An exposed phenylalanine was the most distinctive residue of this site: it stood on a strand of the target, a NADAR family protein from Pseudomonadota, with an aspartate in the loop just beyond it. A binder facing this pair had to cover a greasy aromatic ring and answer a negative charge within a few residues of each other. The binder studied here was a small helical protein of 88 residues.

Target sequence: MNPEKFRKYYIDTSIVFWKTTEKWGELSNMASGFPLFINDYLIPSSEALYQACRFPDYPEIQKMVIGQSNAMYAKRVAQQNESYTRKDWYQYRILIMKWCLRLKLLQHWSVFSRILLATKDLPIVEFSKTDTFWGACPMGKDILIGENVLGRLLMEIRERIKSNSELAGFKTPNIPNFKLFNAPIQETILKNNKP

Starting binder sequence: FREYMNRRTRRRWAALEAEYERFRREFAGSPEALAKGDQVWRVVEKQARAYVDETGGNRELYNRSVLTMLDGAFRIFDHLQRKFRAQQ

Predicted starting complex, target first:
Amino acid sequence: MNPEKFRKYYIDTSIVFWKTTEKWGELSNMASGFPLFINDYLIPSSEALYQACRFPDYPEIQKMVIGQSNAMYAKRVAQQNESYTRKDWYQYRILIMKWCLRLKLLQHWSVFSRILLATKDLPIVEFSKTDTFWGACPMGKDILIGENVLGRLLMEIRERIKSNSELAGFKTPNIPNFKLFNAPIQETILKNNKP
Amino acid sequence: FREYMNRRTRRRWAALEAEYERFRREFAGSPEALAKGDQVWRVVEKQARAYVDETGGNRELYNRSVLTMLDGAFRIFDHLQRKFRAQQ
């Protein structure tokens, strides 16, 4: 735990998401209904894609991860294979998550952009009982505290939508050995067509 | 698995199937596009089967899960259509 990087969020003035079936659940990496198509595979969720990126040298593990329709099961398969995770995971995991979220936006623009813009200018916070890196945890009755990296990435993408910066497309991040299913992840620069 | 679908879900499923068939007709001259559309459809069918076990036979939950998946799949076909129309 690194409390020097923690941020404080007031629940009453923030967009807080937790369960995928509740309001704002579409912001969750676990949200169903946002499959991603990349490297000739349909991947059932941004969580499944994120977790598969742990295993660039193990296409069989990647296939097991994306074979789970349920994002929670995809995460569990990745946890069961944690020892095969790329050694530099902590160096790149934020870049990888940002890329997954940008793909989610690109391929589901009509829905995901609308949800992000509906949050207006408010802080976006992932509620978690235990994870202060990706989300924020309760501290007292009205406050969440944590790094909230997922919420911060979502806010960054929201602001890029407002400024039309996401319309230019994006490149695959410069990550060594960035592969899916034994093939390099290669960016096709996709200009976002009229939203 | 289709025996678990209510009327709304069956209609949405048929609509996605029609979208997939339109995709195949539009891009019949592109082996790349056909392979990608076929992959999407195969995964959609696989997920619909998997939801029977994952929802424990609960029909209400099954239909919500399938409808949510179908909405996502429509957007993926729309994405692929835009991609391959731009290459024509």

The phenylalanine was target Phe37 and the aspartate was target Asp40. Around them lay more nonpolar surface (Pro35, Leu42 and Val111), the polar residues Gln107 and His108, and a loop containing Gly33 and Ser69. In the starting design, helix 2 of the binder placed Lys36, Gln39, Val40, Val43 and Gln47 along this surface, while helix 3 contributed Arg75, Ile76, His79 and Leu80. Mutations were tried one after another, each on the best design so far, called the reference. Structures and outcomes alike were computed, not measured: each mutant was judged by how favorably a structure prediction model rated its interface with the target.

The first mutant was p.Lys36Val, near the start of helix 2, and its predicted binding was far weaker. In the reference, binder Lys36 lay against target Phe37 and formed a salt bridge with Asp40. Valine is shorter and uncharged, so it could not form that salt bridge, which probably contributed to the loss. The model did not place the mutant reliably, so no new contacts could be read. The starting design remained the reference.

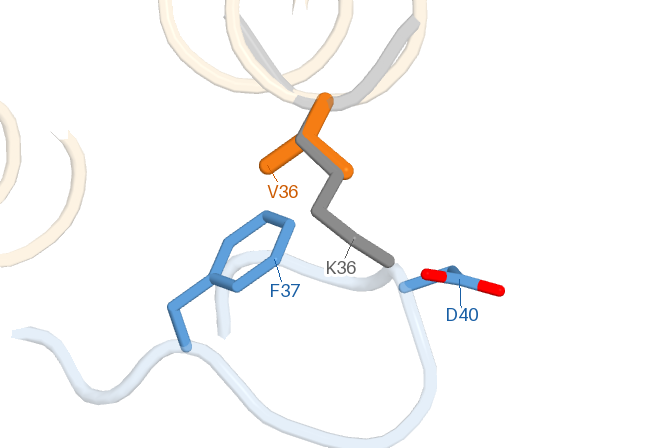
Close-up of p.Lys36Val laid onto the earlier design's pose, with target Phe37 and Asp40; old side chain gray, new orange, target blue. Here and below, any dashes link polar atoms that lie close in one sampled model; the discussion ignores those that don't recur across predictions.

p.Glu54Arg, near the end of helix 2, was also predicted to bind far more weakly. Binder Glu54 had only marginal contact with target Ser69, Asn70 and Tyr73, so few direct interactions were at stake. The mutation replaced a negative side chain with a larger, positive one, and either change may have been poorly tolerated there. With no dependable pose for the mutant, the contacts could not settle the matter, and the reference stayed as it was.

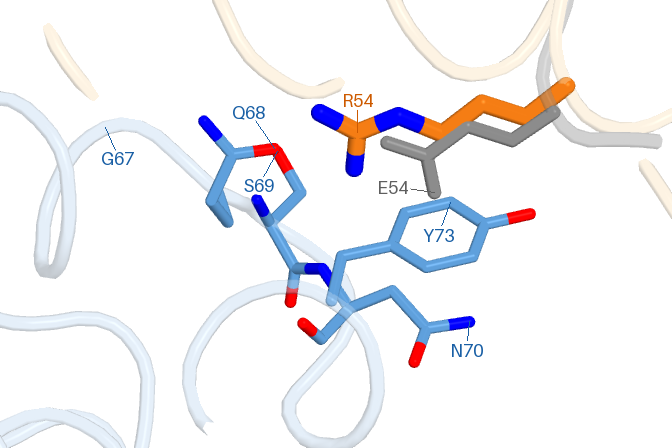
Close-up of p.Glu54Arg laid onto the earlier design's pose, with target Gly67, Gln68, Ser69, Asn70 and Tyr73.

In p.Leu80Gln, on helix 3, predicted affinity fell by a large margin. Binder Leu80 had rested against target Phe37, a pairing of two nonpolar side chains. Glutamine is similar in size but polar, a poorer match for an aromatic ring, which is a likely reason for the drop. Here too the model offered no trustworthy arrangement of the complex, and the mutation was not kept.

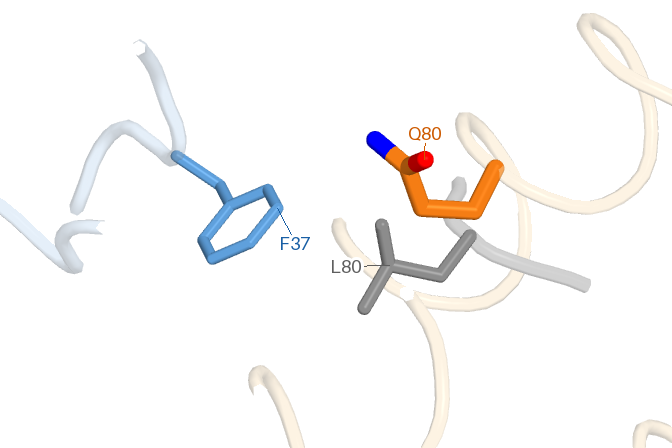
Close-up of p.Leu80Gln, with target Phe37.

p.Thr68Phe, on helix 3, was predicted to bind far more strongly, and it became the new reference. Binder Thr68 had only grazed target Ser32 and Gly33, whereas Phe68 lay against Gly33, Phe34 and Val111. The larger nonpolar side chain probably helped by covering more of this surface. The whole pose shifted as well: Lys36 moved from Phe37 and its salt bridge to simple contact with Asp40, Lys46 reached Ser69, Gln47 reached Pro44, and Arg75 lost its hydrogen bond to the backbone of Gly33. The gain therefore could not be assigned to the new side chain's contacts alone.

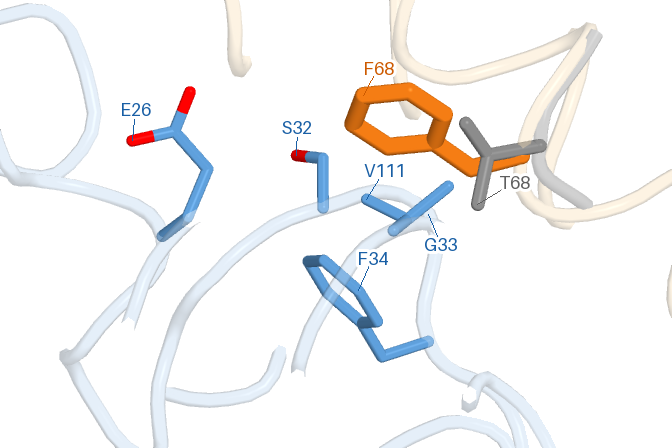
Close-up of p.Thr68Phe, the old binder laid onto the new pose, with target Glu26, Ser32, Gly33, Phe34 and Val111.

p.Val44Thr, in the middle of helix 2, was much less likely to bind, by the model. Binder Val44 made only slight contact with target Leu42, too little to explain so large a fall. Threonine is close to valine in size but more polar, so the mutation may have disturbed nonpolar packing within the binder itself, though the contacts did not show this. No confident placement was obtained, and the Phe68 design remained the reference.

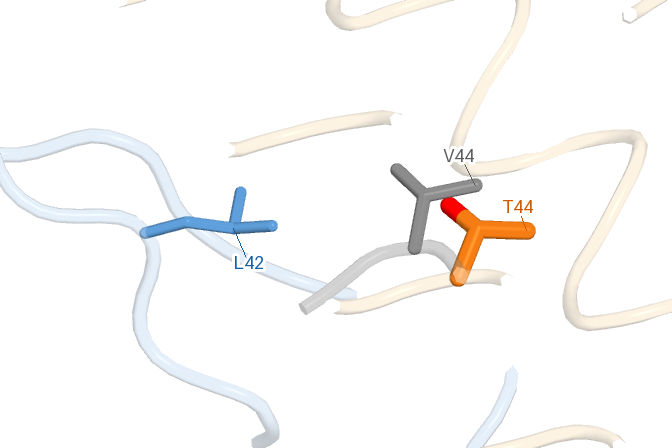
Close-up of p.Val44Thr, with target Leu42.

With p.Arg75Gln, on helix 3, predicted binding was essentially unchanged. Binder Arg75 now formed a hydrogen bond to the backbone of target Gln107; Gln75 gave that up and lay against Asn192 instead. One polar contact was exchanged for another, which may be why the prediction held steady. It also suggested that a positive charge was not essential at this position. The mutation was not carried forward.

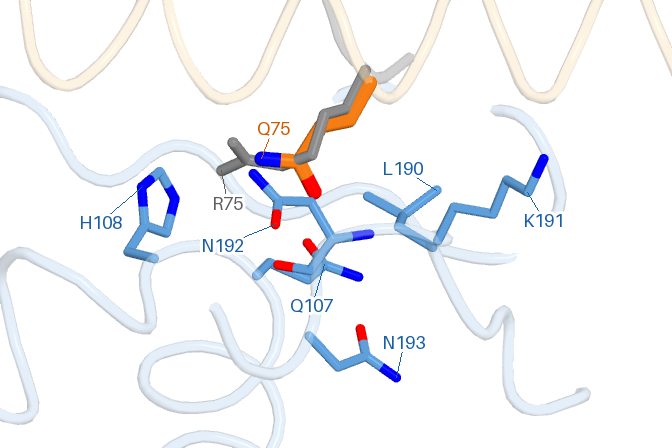
Close-up of p.Arg75Gln, with target Gln107, His108, Leu190, Lys191, Asn192 and Asn193.

p.Gly72Leu, one helical turn beyond Phe68 on helix 3, raised predicted affinity clearly, and it was added to the reference. Glycine has no side chain, and Gly72 had no steady contact with the target. Leu72 filled that place and touched target Pro35, Gln107 and His108, so added nonpolar bulk was the probable benefit. Binder His79 also gained a hydrogen bond to Asp40. In exchange, Gln39 lost its contact with Leu42, and Met69 lost both its contact with Gly33 and a hydrogen bond between the two backbones.

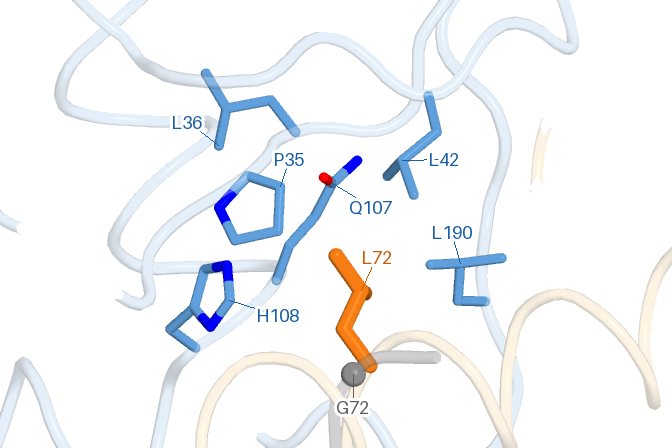
Close-up of p.Gly72Leu, with target Pro35, Leu36, Leu42, Gln107, His108 and Leu190.

p.Lys46Asn, on helix 2, left predicted affinity about where it was. In the reference, binder Lys46 made a hydrogen bond to the backbone of target Gly67 and lay against Ser69. The shorter Asn46 kept only a faint touch on Ser69. That the prediction held despite this loss suggests the lysine's contacts added little at the edge of the interface. The reference was retained.

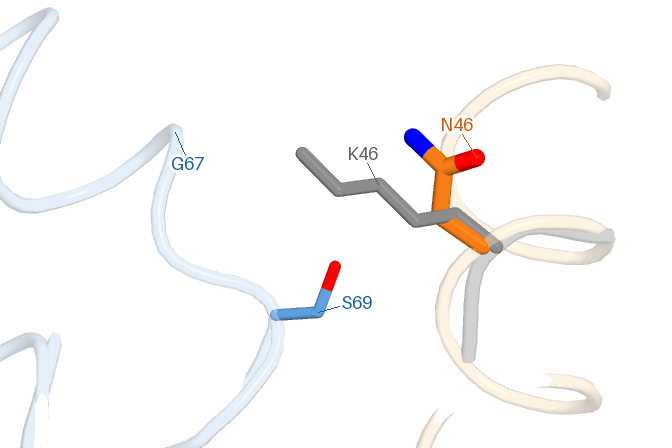
Close-up of p.Lys46Asn, with target Gly67 and Ser69.

p.Glu54Gln returned to the position where arginine had been tried, and predicted binding was level with the reference. Binder Glu54 now had a hydrogen bond to target Ser32. Gln54 kept it and added another to the backbone of Ser69, with no predicted benefit. Since a neutral side chain of similar size was accepted, the negative charge did not appear to be required; the trouble with arginine more likely lay in its positive charge or its bulk. Glu54 stayed in place.

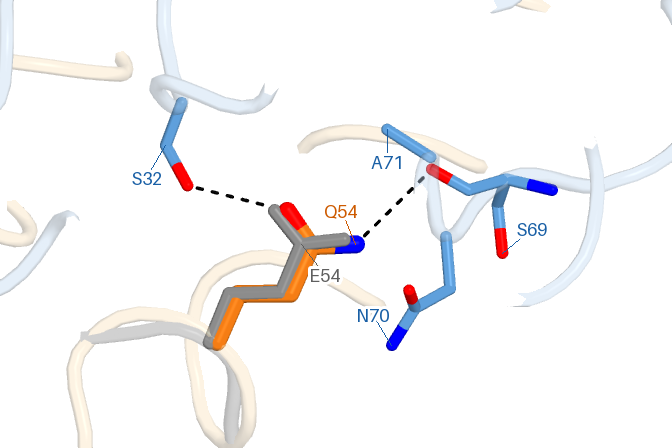
Close-up of p.Glu54Gln, with target Ser32, Ser69, Asn70 and Ala71.

p.Leu72Phe tested an aromatic side chain at the position that had just changed from glycine, and the model saw no real difference in binding. Leu72 touched target Pro35, Gln107 and His108; Phe72 kept all three and extended to Leu36, Phe37, Leu42 and Leu190, while binder Gln39 regained Leu42. The longer list of contacts brought no predicted gain, perhaps because leucine already covered the part of the surface that mattered. The reference kept its leucine.

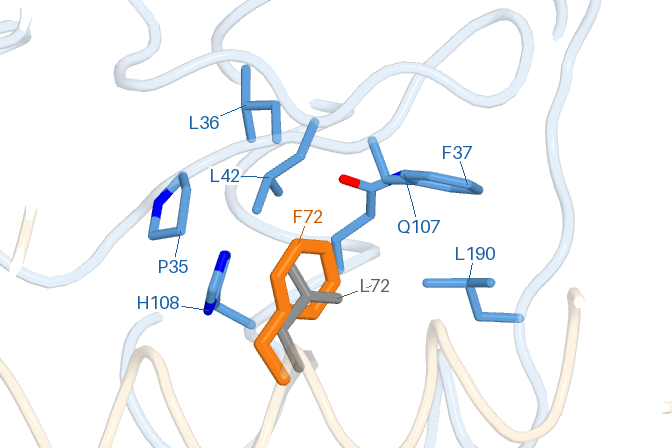
Close-up of p.Leu72Phe, with target Pro35, Leu36, Phe37, Leu42, Gln107, His108 and Leu190.

p.Met69Lys, between those two positions on helix 3, was predicted to bind far more weakly. Binder Met69 had lain against target Pro35, and Lys69 turned up against Gly33 instead. Exchanging a nonpolar side chain for a charged one beside a proline was probably unfavorable. There were wider effects too: Gln47 gave up its contact and hydrogen bond at Ser69 for a hydrogen bond to the backbone of Pro44, Leu61 lost Thr21, and Ile76 gained Leu42. The mutation was dropped.

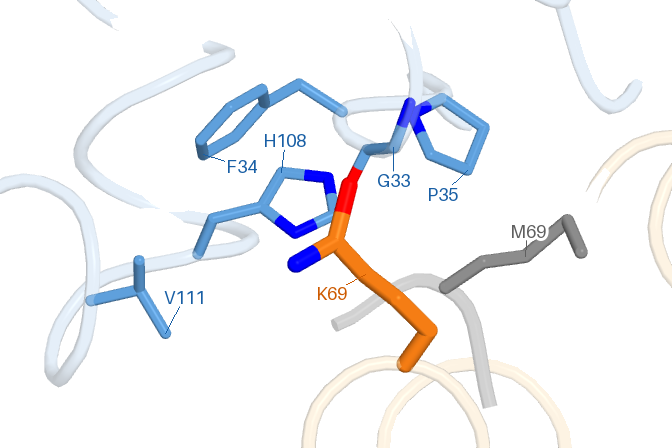
Close-up of p.Met69Lys, with target Gly33, Phe34, Pro35, His108 and Val111.

In p.Ala50Asn, on helix 2, predicted binding did not move appreciably. Binder Ala50 had only brushed target Ser69, while Asn50 lay against it and formed a hydrogen bond to its backbone. Val43 also gained contact with Pro44. Asparagine is larger and more polar than alanine, which fits the new contacts, but they did not translate into a predicted improvement. Alanine was kept.

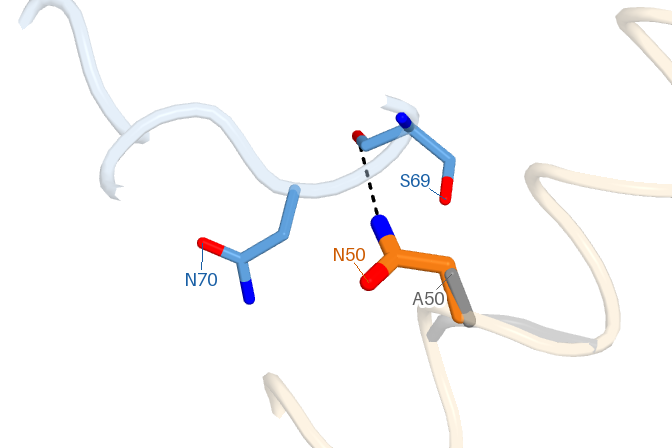
Close-up of p.Ala50Asn, with target Ser69 and Asn70.

p.Phe68Met, at the position earlier changed from threonine, gave a prediction on a par with the reference. Met68 touched the same target residues as Phe68, namely Gly33, Phe34 and Val111, and binder Arg64 gained contact with Glu26. Methionine is nonpolar and long but not aromatic, so the ring itself did not seem to be needed. Phe68 was retained.

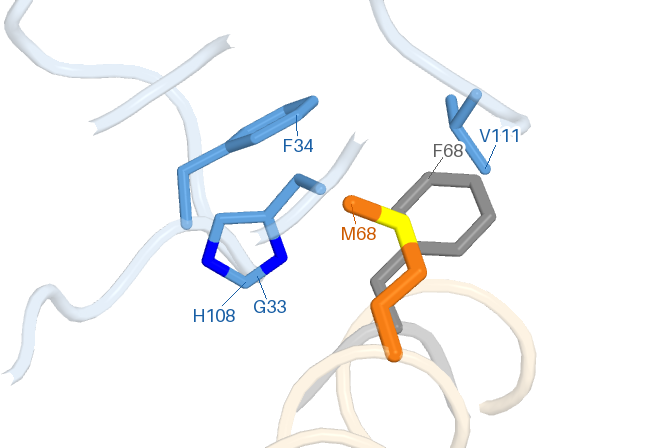
Close-up of p.Phe68Met, with target Gly33, Phe34, His108 and Val111.

p.Phe68Arg put a positive charge at the same position, and predicted affinity was again much the same. Arg68 still lay against target Gly33, Phe34 and Val111, and it added a salt bridge with Glu26 and hydrogen bonds to the backbones of Ser32 and Gly33. Leu72 also reached Leu36. The shared contacts suggest that a side chain long enough to span this patch mattered more than its exact chemistry. The reference did not change.

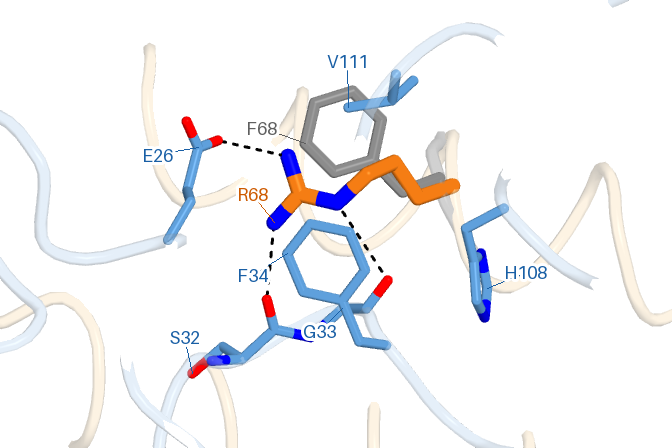
Close-up of p.Phe68Arg, with target Glu26, Ser32, Gly33, Phe34, His108 and Val111.

p.Thr55Val, at the end of helix 2, made no meaningful difference to predicted binding. Binder Thr55 had slight contact with target Thr21 and Ser32, and Val55 kept only the touch on Thr21. The two side chains are similar in size, and so little contact was involved that a small change in polarity probably had little to act on. Threonine stayed.

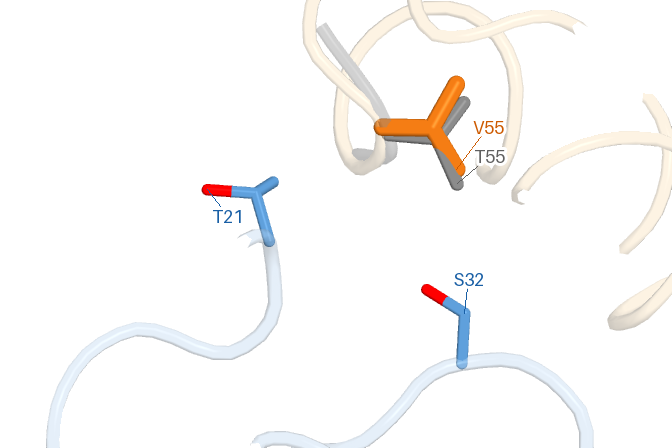
Close-up of p.Thr55Val, with target Thr21 and Ser32.

p.Leu61Gln, near the start of helix 3, was about as likely to bind as the reference, by the model. Binder Leu61 lay against target Thr21; Gln61 did the same and added a hydrogen bond to its backbone, while Arg64 lost its salt bridge with Glu26. The gain and the loss may have offset each other. The mutation was not adopted.

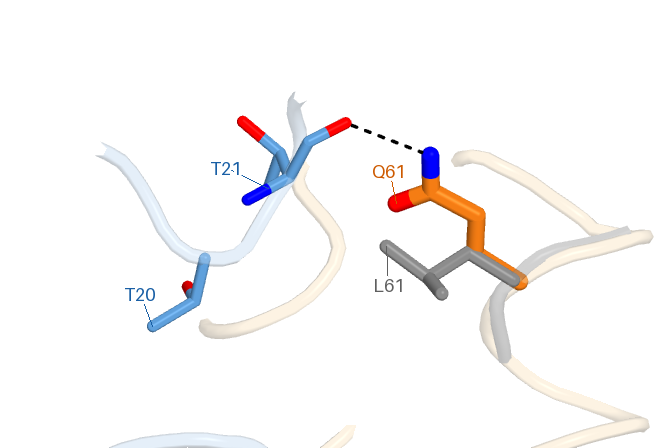
Close-up of p.Leu61Gln, with target Thr20 and Thr21.

The best design overall was therefore p.Thr68Phe/p.Gly72Leu, and its predicted binding was far stronger than that of the starting design.

Final binder sequence: FREYMNRRTRRRWAALEAEYERFRREFAGSPEALAKGDQVWRVVEKQARAYVDETGGNRELYNRSVLFMLDLAFRIFDHLQRKFRAQQ

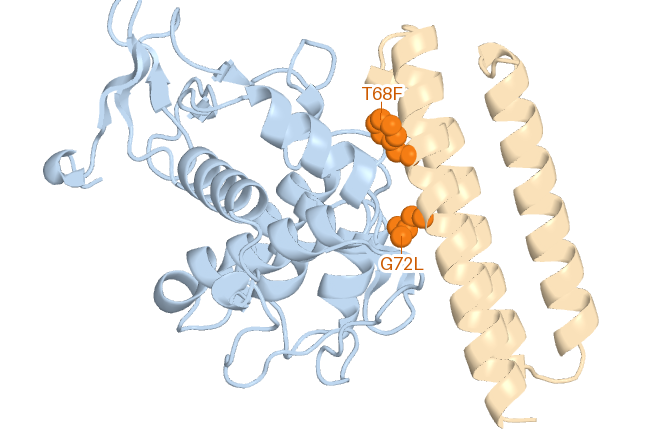
The whole final complex, target pale blue and binder pale orange, with side chains that differ from the start as orange spheres.

Taken together, the predictions favored a binder whose helix 3 presents a continuous, well-filled face to the target. Position 68 wanted a long side chain over Gly33, Phe34 and Val111; phenylalanine, methionine and arginine served equally well, and threonine was much poorer. Position 72 wanted nonpolar bulk near Pro35, Gln107 and His108, with leucine and phenylalanine equivalent and glycine weaker. Position 69, facing Pro35, favored methionine over lysine.

On the starting design, leucine was favored over glutamine at position 80, opposite Phe37, and lysine over valine at position 36, near Asp40. Valine was strongly preferred to threonine at position 44, for reasons the contacts left open. At position 54, glutamate and glutamine were both acceptable, while arginine, tried only on the starting design, was not.

The rim was more forgiving. Single changes at positions 46, 50, 55, 61 and 75 altered contacts without altering the prediction, so an extra hydrogen bond there should not be counted on to help. What the predictions advised against was leaving helix 3 bare where it faces the target, putting a charge beside Pro35, and giving up the lysine near Asp40.